The target is a YhcH/YjgK/YiaL family protein from Pygmaiobacter massiliensis: MILDNIAHRDSYRQMADLTQVLEYMAEQTVQTMPEAPMQLREGEVFVNPARFTTKPLEECRFELHRNFADVHYILEGSETIIVADIAETTETTPYNQTQDISFATCTKGVVCTLYPGDFLVCFPQDAHRVGIMQNAPAPVKKLIGKIKM

The starting binder is an antibody Fv: VH: QVQLVQSGGEVKKPGASVKVSCKASGYSFLAYDLSWVRQAPGQGLEWMGWIDPLEGETNYEQKFQGRVTMTTDTSTGTAYMELRSLTSDDTAVYYCARLDTGPSSGFGAFNLDVWGQGTTVTVSS VL: DIQLTQSPDSLAVSLGERATINCKSSQSVIFGYTGKYNLAWYQQKPGQPPKLLIYWIDIQASGVPDRFSGSGSGTDFTLTISSLQAEDVAVYYCQQYYRRTITFGGGTKVDIK

Co-folded model of the target and the binder:
């Protein structure tokens, strides 16, 4: 996993796809945020908008992806994401190859709280429990980059 | 246990209003949107709108603009749908349903995963 | 605006046989490579509220029997019941979420032949 701020995006210039995603994200505001997925390179690099309300920990699930890395980037609000090694997880659903997803449980993880400008990269080995509130349910506007591995 | 429990059935005259309640329990009320869906006798499902209980934002289907008001009481975890200027065409079962907008893979689920039992509203002249 | 057209309006299927229900969207709205379009299927038995069966085209909701599956891409989507059971007699609806609005298909009634 990578946890950093958009201001430091030049540190990742050797990773071309991540750089493309971060440069796109750095250009966006809440007002310019797309209404639907944005293809940066068709089928390989794209960015999904998300607008949601954060939930209590017990209402959030771990997700696993095999074919794409995620780049979580906060535009407005805050989100807690717990990251765990896939080896420490127990899958609760079979892997769906079409949707590139399965769900899991885990009792371990690194707690990452993201504020506007922060980004978190989750590679396929990084199971991530998303949408977690701080103290109370709160609105979040974010971009989620998807990078084909 | 996640539940949506609606108010009892009502009989109304044309021109009246109806206000249906939907009491949520077993989950974080502010963390989910609520949708209202109606079904006339022998007909399909018709979406009426949704409300965000945290910020009070609503989005109404165009057919109901100006006639519907959706509200919440966050202290009781209760949603309300008021439909005004009733006609016989408004005779239906009215459902509240929880809309999951959570960030699964960046899309959100955007489905109606929990439904109330329904409230029958009969408008008769 | 999105319109969802279901076919057939009704079908009768023998117990243990395959039932197939189609849903067609008025426009192709596939977001991203993985096809994460918000198309869902609901089951409604007489006198009951609808029940979520499938979301994101082909992901089963919790507690849904394995005989229910979804598929599709582009504008054409399918709900399949691989081996019809007596308790599967119901009306089935597809649903799309797009640009903050919800659209339902007209429904397909499934009966035992």
């Amino acid at each position: 996993m990578i946890l950093d701020n958009i201001a430091h995006r030049d540190s990742y210039r050797q990773m071309a796809d991540l750089t493309q995603v971060l440069e796109y994200m750095a250009e966006q505001t809440v007002q310019t945020m797309p209404e639907a997925p944005m293809q940066l390179r068709e089928g390989e690099v794209f960015v999904n908008p998300a607008r949601f309300t954060t939930k209590p920990l017990e209402e959030c699930r771990f997700e696993l992806h095999r074919n794409f890395a995620d780049v979580h980037y906060i535009l407005e609000g805050s989100e807690t994401i717990i990251v765990a090694d896939i080896a420490e997880t127990t899958e609760t659903t079979p892997y769906n190859q079409t949707q590139d997803i399965s769900f899991a449980t885990c009792t371990k993880g690194v707690v990452c709280t993201l504020y506007p400008g922060d980004f978190l990269v989750c590679f396929p080995q990084d199971a991530h429990r998303v949408g977690i509130m701080q103290n109370a349910p709160a609105p979040v506007k974010k971009l989620i980059g998807k990078i084909k591995m | 246990q996640v539940q949506l429990v609606q108010s009892g059935g009502e009989v109304k005259k044309p021109g009246a209003s109806v206000k249906v309640s939907c009491k949520a329990s077993g989950y974080s009320f502010l963390a989910y949107d609520l949708s209202w869906v109606r079904q006339a006798p022998g007909q399909g499902l018709e979406w009426m709108g949704w409300i965000d209980p945290l910020e009070g934002e609503t989005n109404y289907e165009q057919k109901f603009q100006g006639r519907v008001t959706m509200t919440t009481d966050t202290s009781t975890g209760t949603a309300y749908m008021e439909l005004r200027s009733l006609t016989s065409d408004d005779t239906a079962v009215y459902y509240c349903a929880r809309l999951d907008t959570g960030p699964s893979s960046g899309f959100g689920a955007f489905n109606l995963d929990v439904w109330g039992q329904g409230t029958t509203v009969t408008v008769s002249s | 605006d999105i319109q969802l057209t279901q076919s057939p309006d009704s079908l009768a299927v023998s117990l243990g046989e395959r039932a197939t229900i189609n849903c067609k969207s008025s426009q192709s709205v596939i977001f991203g490579y993985t096809g994460k379009y918000n198309l869902a299927w609901y089951q409604q038995k007489p006198g009951q509220p609808p029940k979520l069966l499938i979301y994101w085209i082909d992901i089963q909701a919790s507690g849904v029997p394995d005989r229910f599956s979804g598929s599709g891409s582009g504008t054409d989507f399918t709900l399949t019941i691989s081996s019809l059971q007596a308790e599967d007699v119901a009306v089935y609806y597809c649903q799309q979420y797009y640009r903050r609005t919800i659209t339902f298909g007209g429904g397909t009634k499934v009966d035992i032949k």

The site spans target strands bearing Asn48, Phe52, Glu63 and Phe68, the stretch from Thr54 to Glu59, and loops around Gln99 and Pro137. Binder residues are marked VH or VL, and all others belong to the target. Numbering is sequential along each chain, not by an antibody scheme. All structures and outcomes here are computed predictions, with no binding measured.

Q: In CDR-L2, VL Asp58 hydrogen-bonds to Asn96. What does VL Asp58 to Arg do?

A: Computed binding goes down sharply, and the starting sequence remains the working design. The mutant cannot be placed reliably on the target, so its contacts are unknown. A long, positive side chain may not fit where the short acid sits.

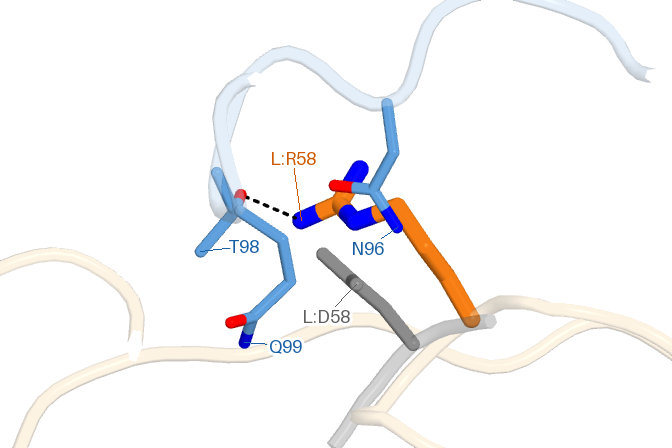
VL Asp58 to Arg near Asn96, Thr98 and Gln99, with the old side chain gray, the new one orange and target residues blue. Only one of the repeated predictions is pictured each time, with dashes for its possible hydrogen bonds; the description keeps to bonds found in a majority of the models.

Q: What if the same partner of Asn96 becomes aromatic, with VL Asp58 to Tyr?

A: This mutant is a poorer predicted binder. The ring rests against Asn96 without the hydrogen bond, while VL Trp56 gains contact with Phe103 but loses its backbone hydrogen bond to Gln99. The added packing apparently does not repay the lost polar bonds.

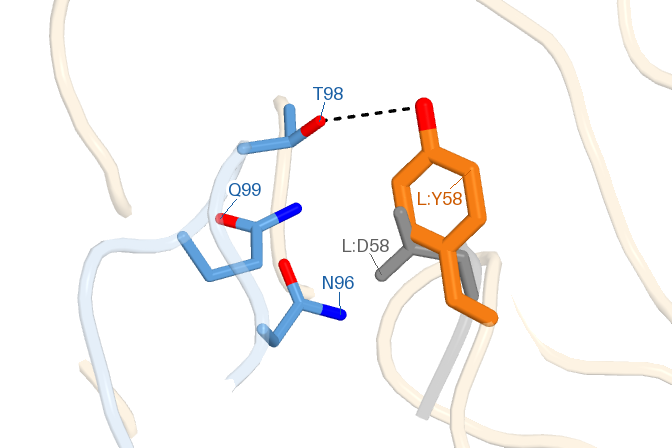
VL Asp58 to Tyr, shown with Asn96, Thr98 and Gln99.

Q: VL Ile57 only grazes Gln99. How does VL Ile57 to Leu fare together with VL Asp58 to Leu, which replaces the acid bonded to Asn96?

A: The pair is predicted to weaken binding and is dropped. VL Leu57 has no lasting contact, VL Leu58 lies against Thr98, and VL Trp56 leaves Ile101. A leucine side chain cannot hydrogen-bond to Asn96, a plausible cost, though either mutation could contribute.

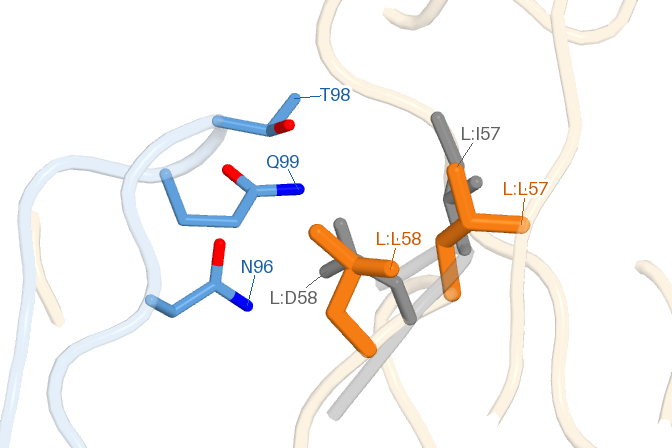
VL Asp58 to Leu and VL Ile57 to Leu beside Asn96, Thr98 and Gln99.

Q: In CDR-H1, VH Tyr32 lies against Lys55 and hydrogen-bonds to Glu59. What follows from VH Tyr32 to Asp?

A: Computed binding goes down, so the tyrosine stays. The aspartate forms a salt bridge with Lys55 but gives up the ring's packing and the bond to Glu59. Those probably matter more than another charge pair with a lysine that VH Asp100 already engages.

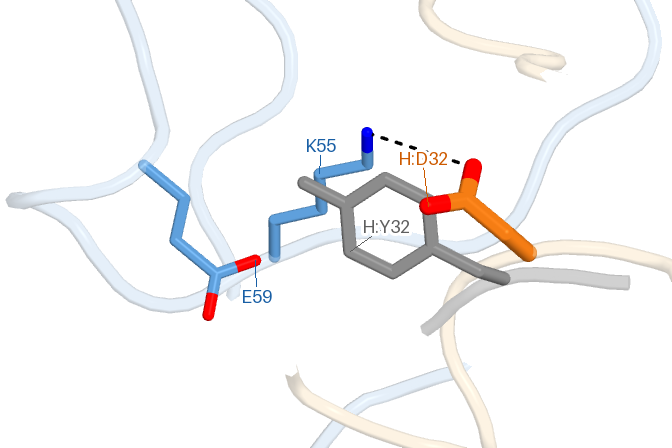
VH Tyr32 to Asp with Lys55 and Glu59.

Q: VH Phe107 in CDR-H3 rests on Asn48. What is the effect of VH Phe107 to Leu?

A: Predicted binding is about the same, and the mutation is not kept. The leucine makes no consistent target contact, while VL Asp58 picks up Thr98. The ring's contact with Asn48 seems to contribute little.

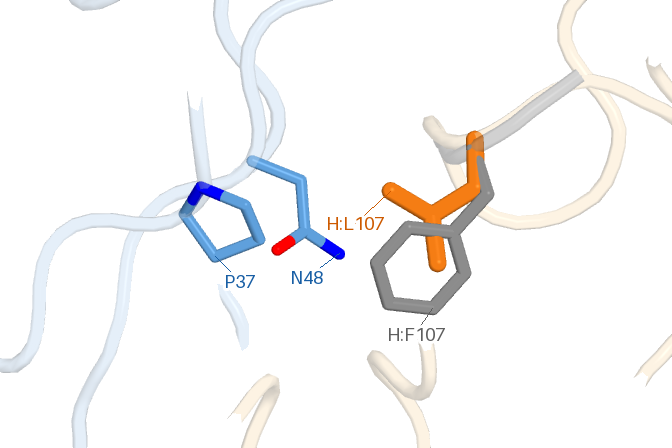
VH Phe107 to Leu near Pro37 and Asn48.

Q: VH Leu30 touches Pro137, and VL Asp58 bonds to Asn96. What happens with VH Leu30 to His plus VL Asp58 to Glu?

A: The result is a poorer predicted binder, and neither mutation is retained. VH His30 still touches Pro137, but VL Glu58 now packs against and hydrogen-bonds to Thr98. The longer acid may overshoot Asn96, although the histidine could share the blame.

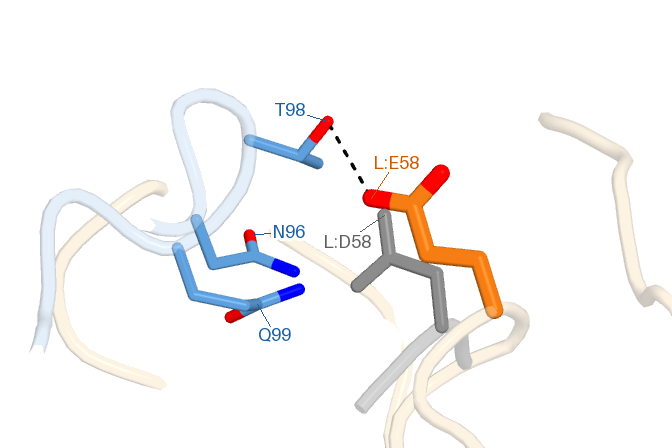
VL Asp58 to Glu among Asn96, Thr98 and Gln99.

Q: VL Arg99 in CDR-L3 forms a salt bridge with Glu35. How does VL Arg99 to Lys compare?

A: Computed binding hardly moves, and the working design keeps its arginine. The lysine holds no regular contact, and VL Trp56 loses Ile101. This suggests that the salt bridge is dispensable.

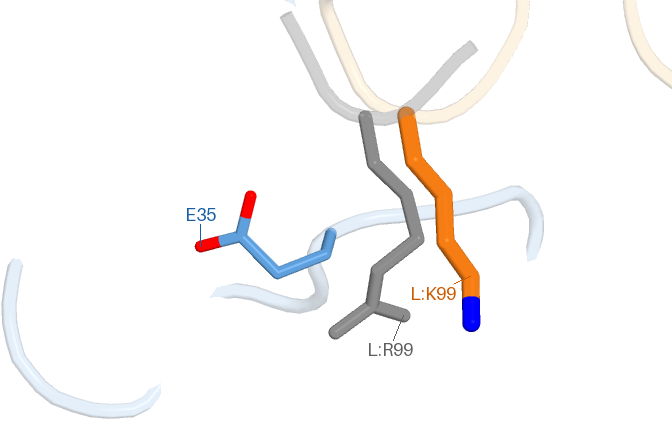
VL Arg99 to Lys with Glu35.

Q: VL Tyr33 packs against Gly43, Phe46 and Phe68, while VL Ile59 brushes Asn96, Gln99 and Ile101. What comes of VL Tyr33 to Trp with VL Ile59 to Val?

A: Predicted binding is essentially unchanged, and both are set aside. VL Trp33 sits on Pro37 instead, VL Val59 skims Asn96 and Gln99, and VL Asp58 gains Thr98. One set of contacts may simply replace another of similar worth.

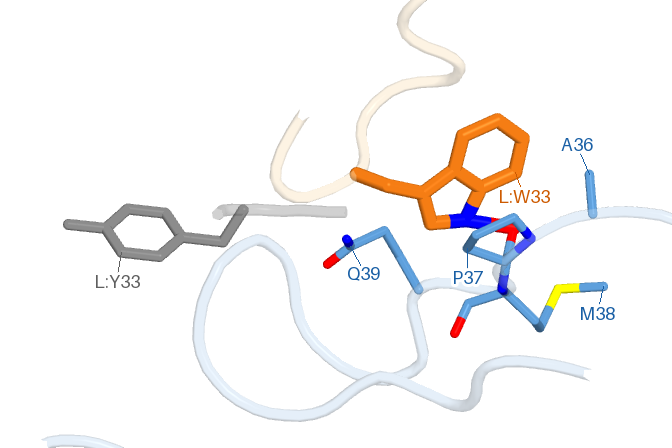
VL Tyr33 to Trp near Ala36, Pro37, Met38 and Gln39, with the old binder laid onto the new pose.

Q: VH Leu54 contacts Ala138 and Pro139, and VL Phe31 contacts Ala36 and Pro37. What about VH Leu54 to Ile with VL Phe31 to His?

A: Computed binding stays about level, so the working design stands. VH Ile54 adds Pro137 to the old contacts, whereas VL His31 scarcely reaches Pro37. A gain and a loss might cancel, or neither may matter much.

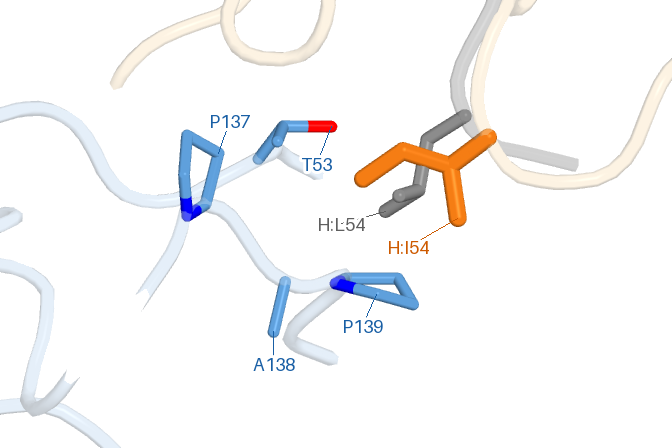
VH Leu54 to Ile beside Thr53, Pro137, Ala138 and Pro139.

Q: VH Ala31 sits against Lys55 and Pro137. What does VH Ala31 to Ser do?

A: This mutant is a far better predicted binder and becomes the working design. The serine keeps the Lys55 contact and hydrogen-bonds to the backbone of Thr54, though it no longer packs against Pro137 and VL Trp56 loses Ile101. The likely reason for the gain is that a hydroxyl satisfies a target backbone group while adding very little bulk.

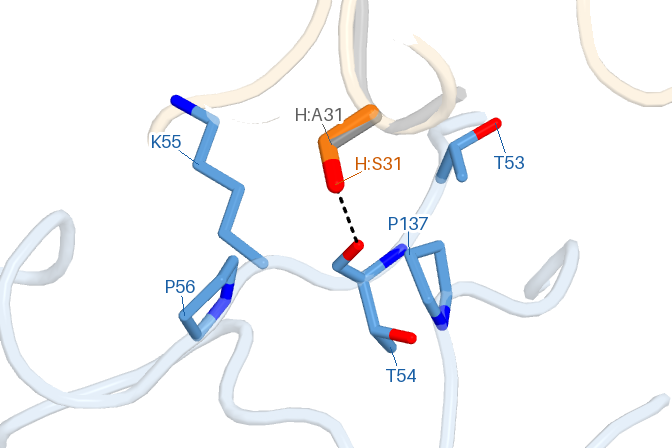
VH Ala31 to Ser with Thr54, Lys55, Pro56 and Pro137.

Q: In this working design, VH Gly106 only grazes Asn48, Pro49 and Ile144. VL Tyr33 now just brushes Phe46, and VL Thr34 skims Thr98 and Gln99. What results from VH Gly106 to Ile, VL Tyr33 to Phe and VL Thr34 to Leu?

A: Together they are predicted to strengthen binding, and all are carried forward. VH Ile106 packs against Ile101, VL Phe33 against Gly43 and VL Leu34 against Phe46, while VH Phe107 gains Glu35. Burying more nonpolar surface probably helps, but no single mutation can take the credit.

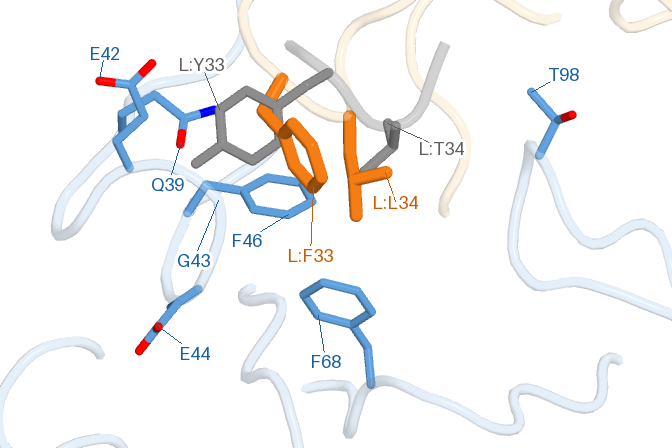
VL Tyr33 to Phe and VL Thr34 to Leu near Gly43, Phe46, Phe68 and Thr98.

Q: VH Phe107 now lies against Glu35, Ala36, Pro37, Asn48 and Pro49, and VL Ile59 lightly touches Asn96 and Ile101. How does VH Phe107 to Asp fare with VL Ile59 to Met?

A: Computed binding goes up, and both join the working design. VL Met59 settles against Asn96, Gln99 and Ile101. VH Asp107 only skims Pro37, Asn48 and Pro49, and VH Ser105 loses a backbone hydrogen bond to Asn48. The flexible methionine may fit the target loop better than branched isoleucine, though its effect cannot be separated from the aspartate's.

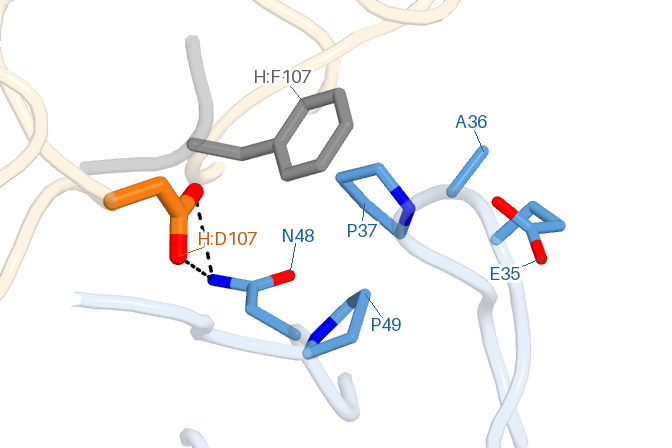
VH Phe107 to Asp with Glu35, Ala36, Pro37, Asn48 and Pro49.

Q: VH Pro103 rests on Phe52 and Gly131, VH Ser105 hydrogen-bonds to Glu63 and His65, and VL Leu34 now touches Phe68. What follows from VH Pro103 to Gly, VH Ser105 to Arg and VL Leu34 to Asn?

A: The combination is predicted to weaken binding and is discarded. VH Gly103 has no stable contact, and VH Arg105 makes only a backbone hydrogen bond to Glu63. VL Asn34 bonds to the backbone of Thr98, and VL Arg99 regains its salt bridge with Glu35. Lost packing, lost serine bonds and a floppier CDR-H3 could each contribute.

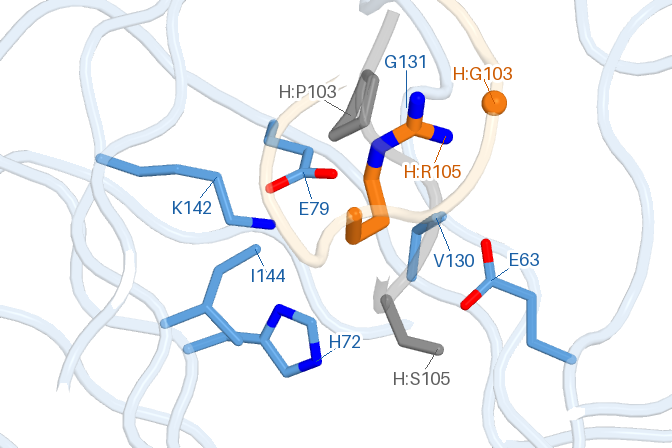
VH Ser105 to Arg and VH Pro103 to Gly near Glu63, Val130, Gly131 and Lys142.

Q: VH Tyr32 still leans on Lys55 and bonds to Glu59. What is the effect of VH Tyr32 to His?

A: The mutant is a poorer predicted binder, so tyrosine remains. Histidine also packs against Lys55 and hydrogen-bonds to Glu59, so the contacts do not explain the drop. Since aspartate also falls short, tyrosine's size and reach may matter.

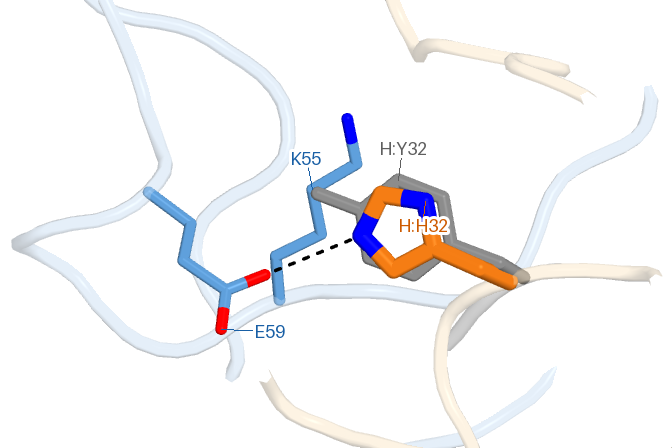
VH Tyr32 to His beside Lys55 and Glu59.

Q: VH Tyr27 grazes Glu59, VH Ser28 touches Pro56 and makes a backbone hydrogen bond to Glu59, and VL Lys36 brushes Gln99. What happens with VH Tyr27 to Glu, VH Ser28 to His and VL Lys36 to His?

A: Computed binding goes down steeply, and none is kept. VH Glu27 still grazes Glu59, VH His28 keeps Pro56 but loses the hydrogen bond, and VL His36 has no settled contact. The lost bond and repulsion between the glutamates are plausible causes, but neither is tested alone.

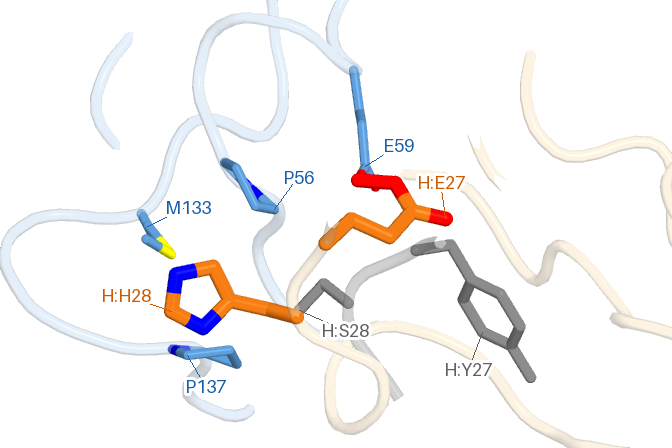
VH Ser28 to His and VH Tyr27 to Glu with Pro56, Glu59, Met133 and Pro137.

The best design overall carries VH Ala31 to Ser, VH Gly106 to Ile, VH Phe107 to Asp, VL Tyr33 to Phe, VL Thr34 to Leu and VL Ile59 to Met. It is a far better predicted binder than the start, with a confidently modelled interface.

Its sequence is: VH: QVQLVQSGGEVKKPGASVKVSCKASGYSFLSYDLSWVRQAPGQGLEWMGWIDPLEGETNYEQKFQGRVTMTTDTSTGTAYMELRSLTSDDTAVYYCARLDTGPSSIDGAFNLDVWGQGTTVTVSS VL: DIQLTQSPDSLAVSLGERATINCKSSQSVIFGFLGKYNLAWYQQKPGQPPKLLIYWIDMQASGVPDRFSGSGSGTDFTLTISSLQAEDVAVYYCQQYYRRTITFGGGTKVDIK

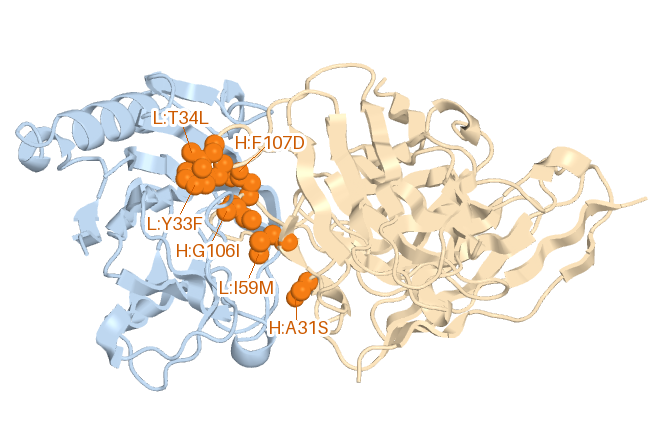
The final complex, with the target pale blue, the binder pale orange and side chains that differ from the start as orange spheres.

Against this target, the predictions favor a close polar fit between CDR-H1 and the stretch from Thr54 to Glu59. That means a small hydroxyl at VH 31 for the Thr54 backbone, tyrosine at VH 32 for Lys55 and Glu59, and an intact backbone bond from VH Ser28. In CDR-H3 they favor keeping VH Pro103 on Phe52 and VH Ser105 bonded to Glu63 and His65, although these are only tested jointly. VH Asp100, never varied, pairs with Lys55.

They also favor a short acid at VL 58 for Asn96 and, on the evidence of combined mutations, nonpolar side chains at VH 106 and VL 59 near Ile101 and at VL 33 and VL 34 near Phe68. A ring at VH 107 and the salt bridge from VL 99 appear optional. The changes to avoid are a bulky or positive residue at VL 58, a shorter side chain at VH 32 and, less certainly, an acid next to Glu59 or glycine at VH 103.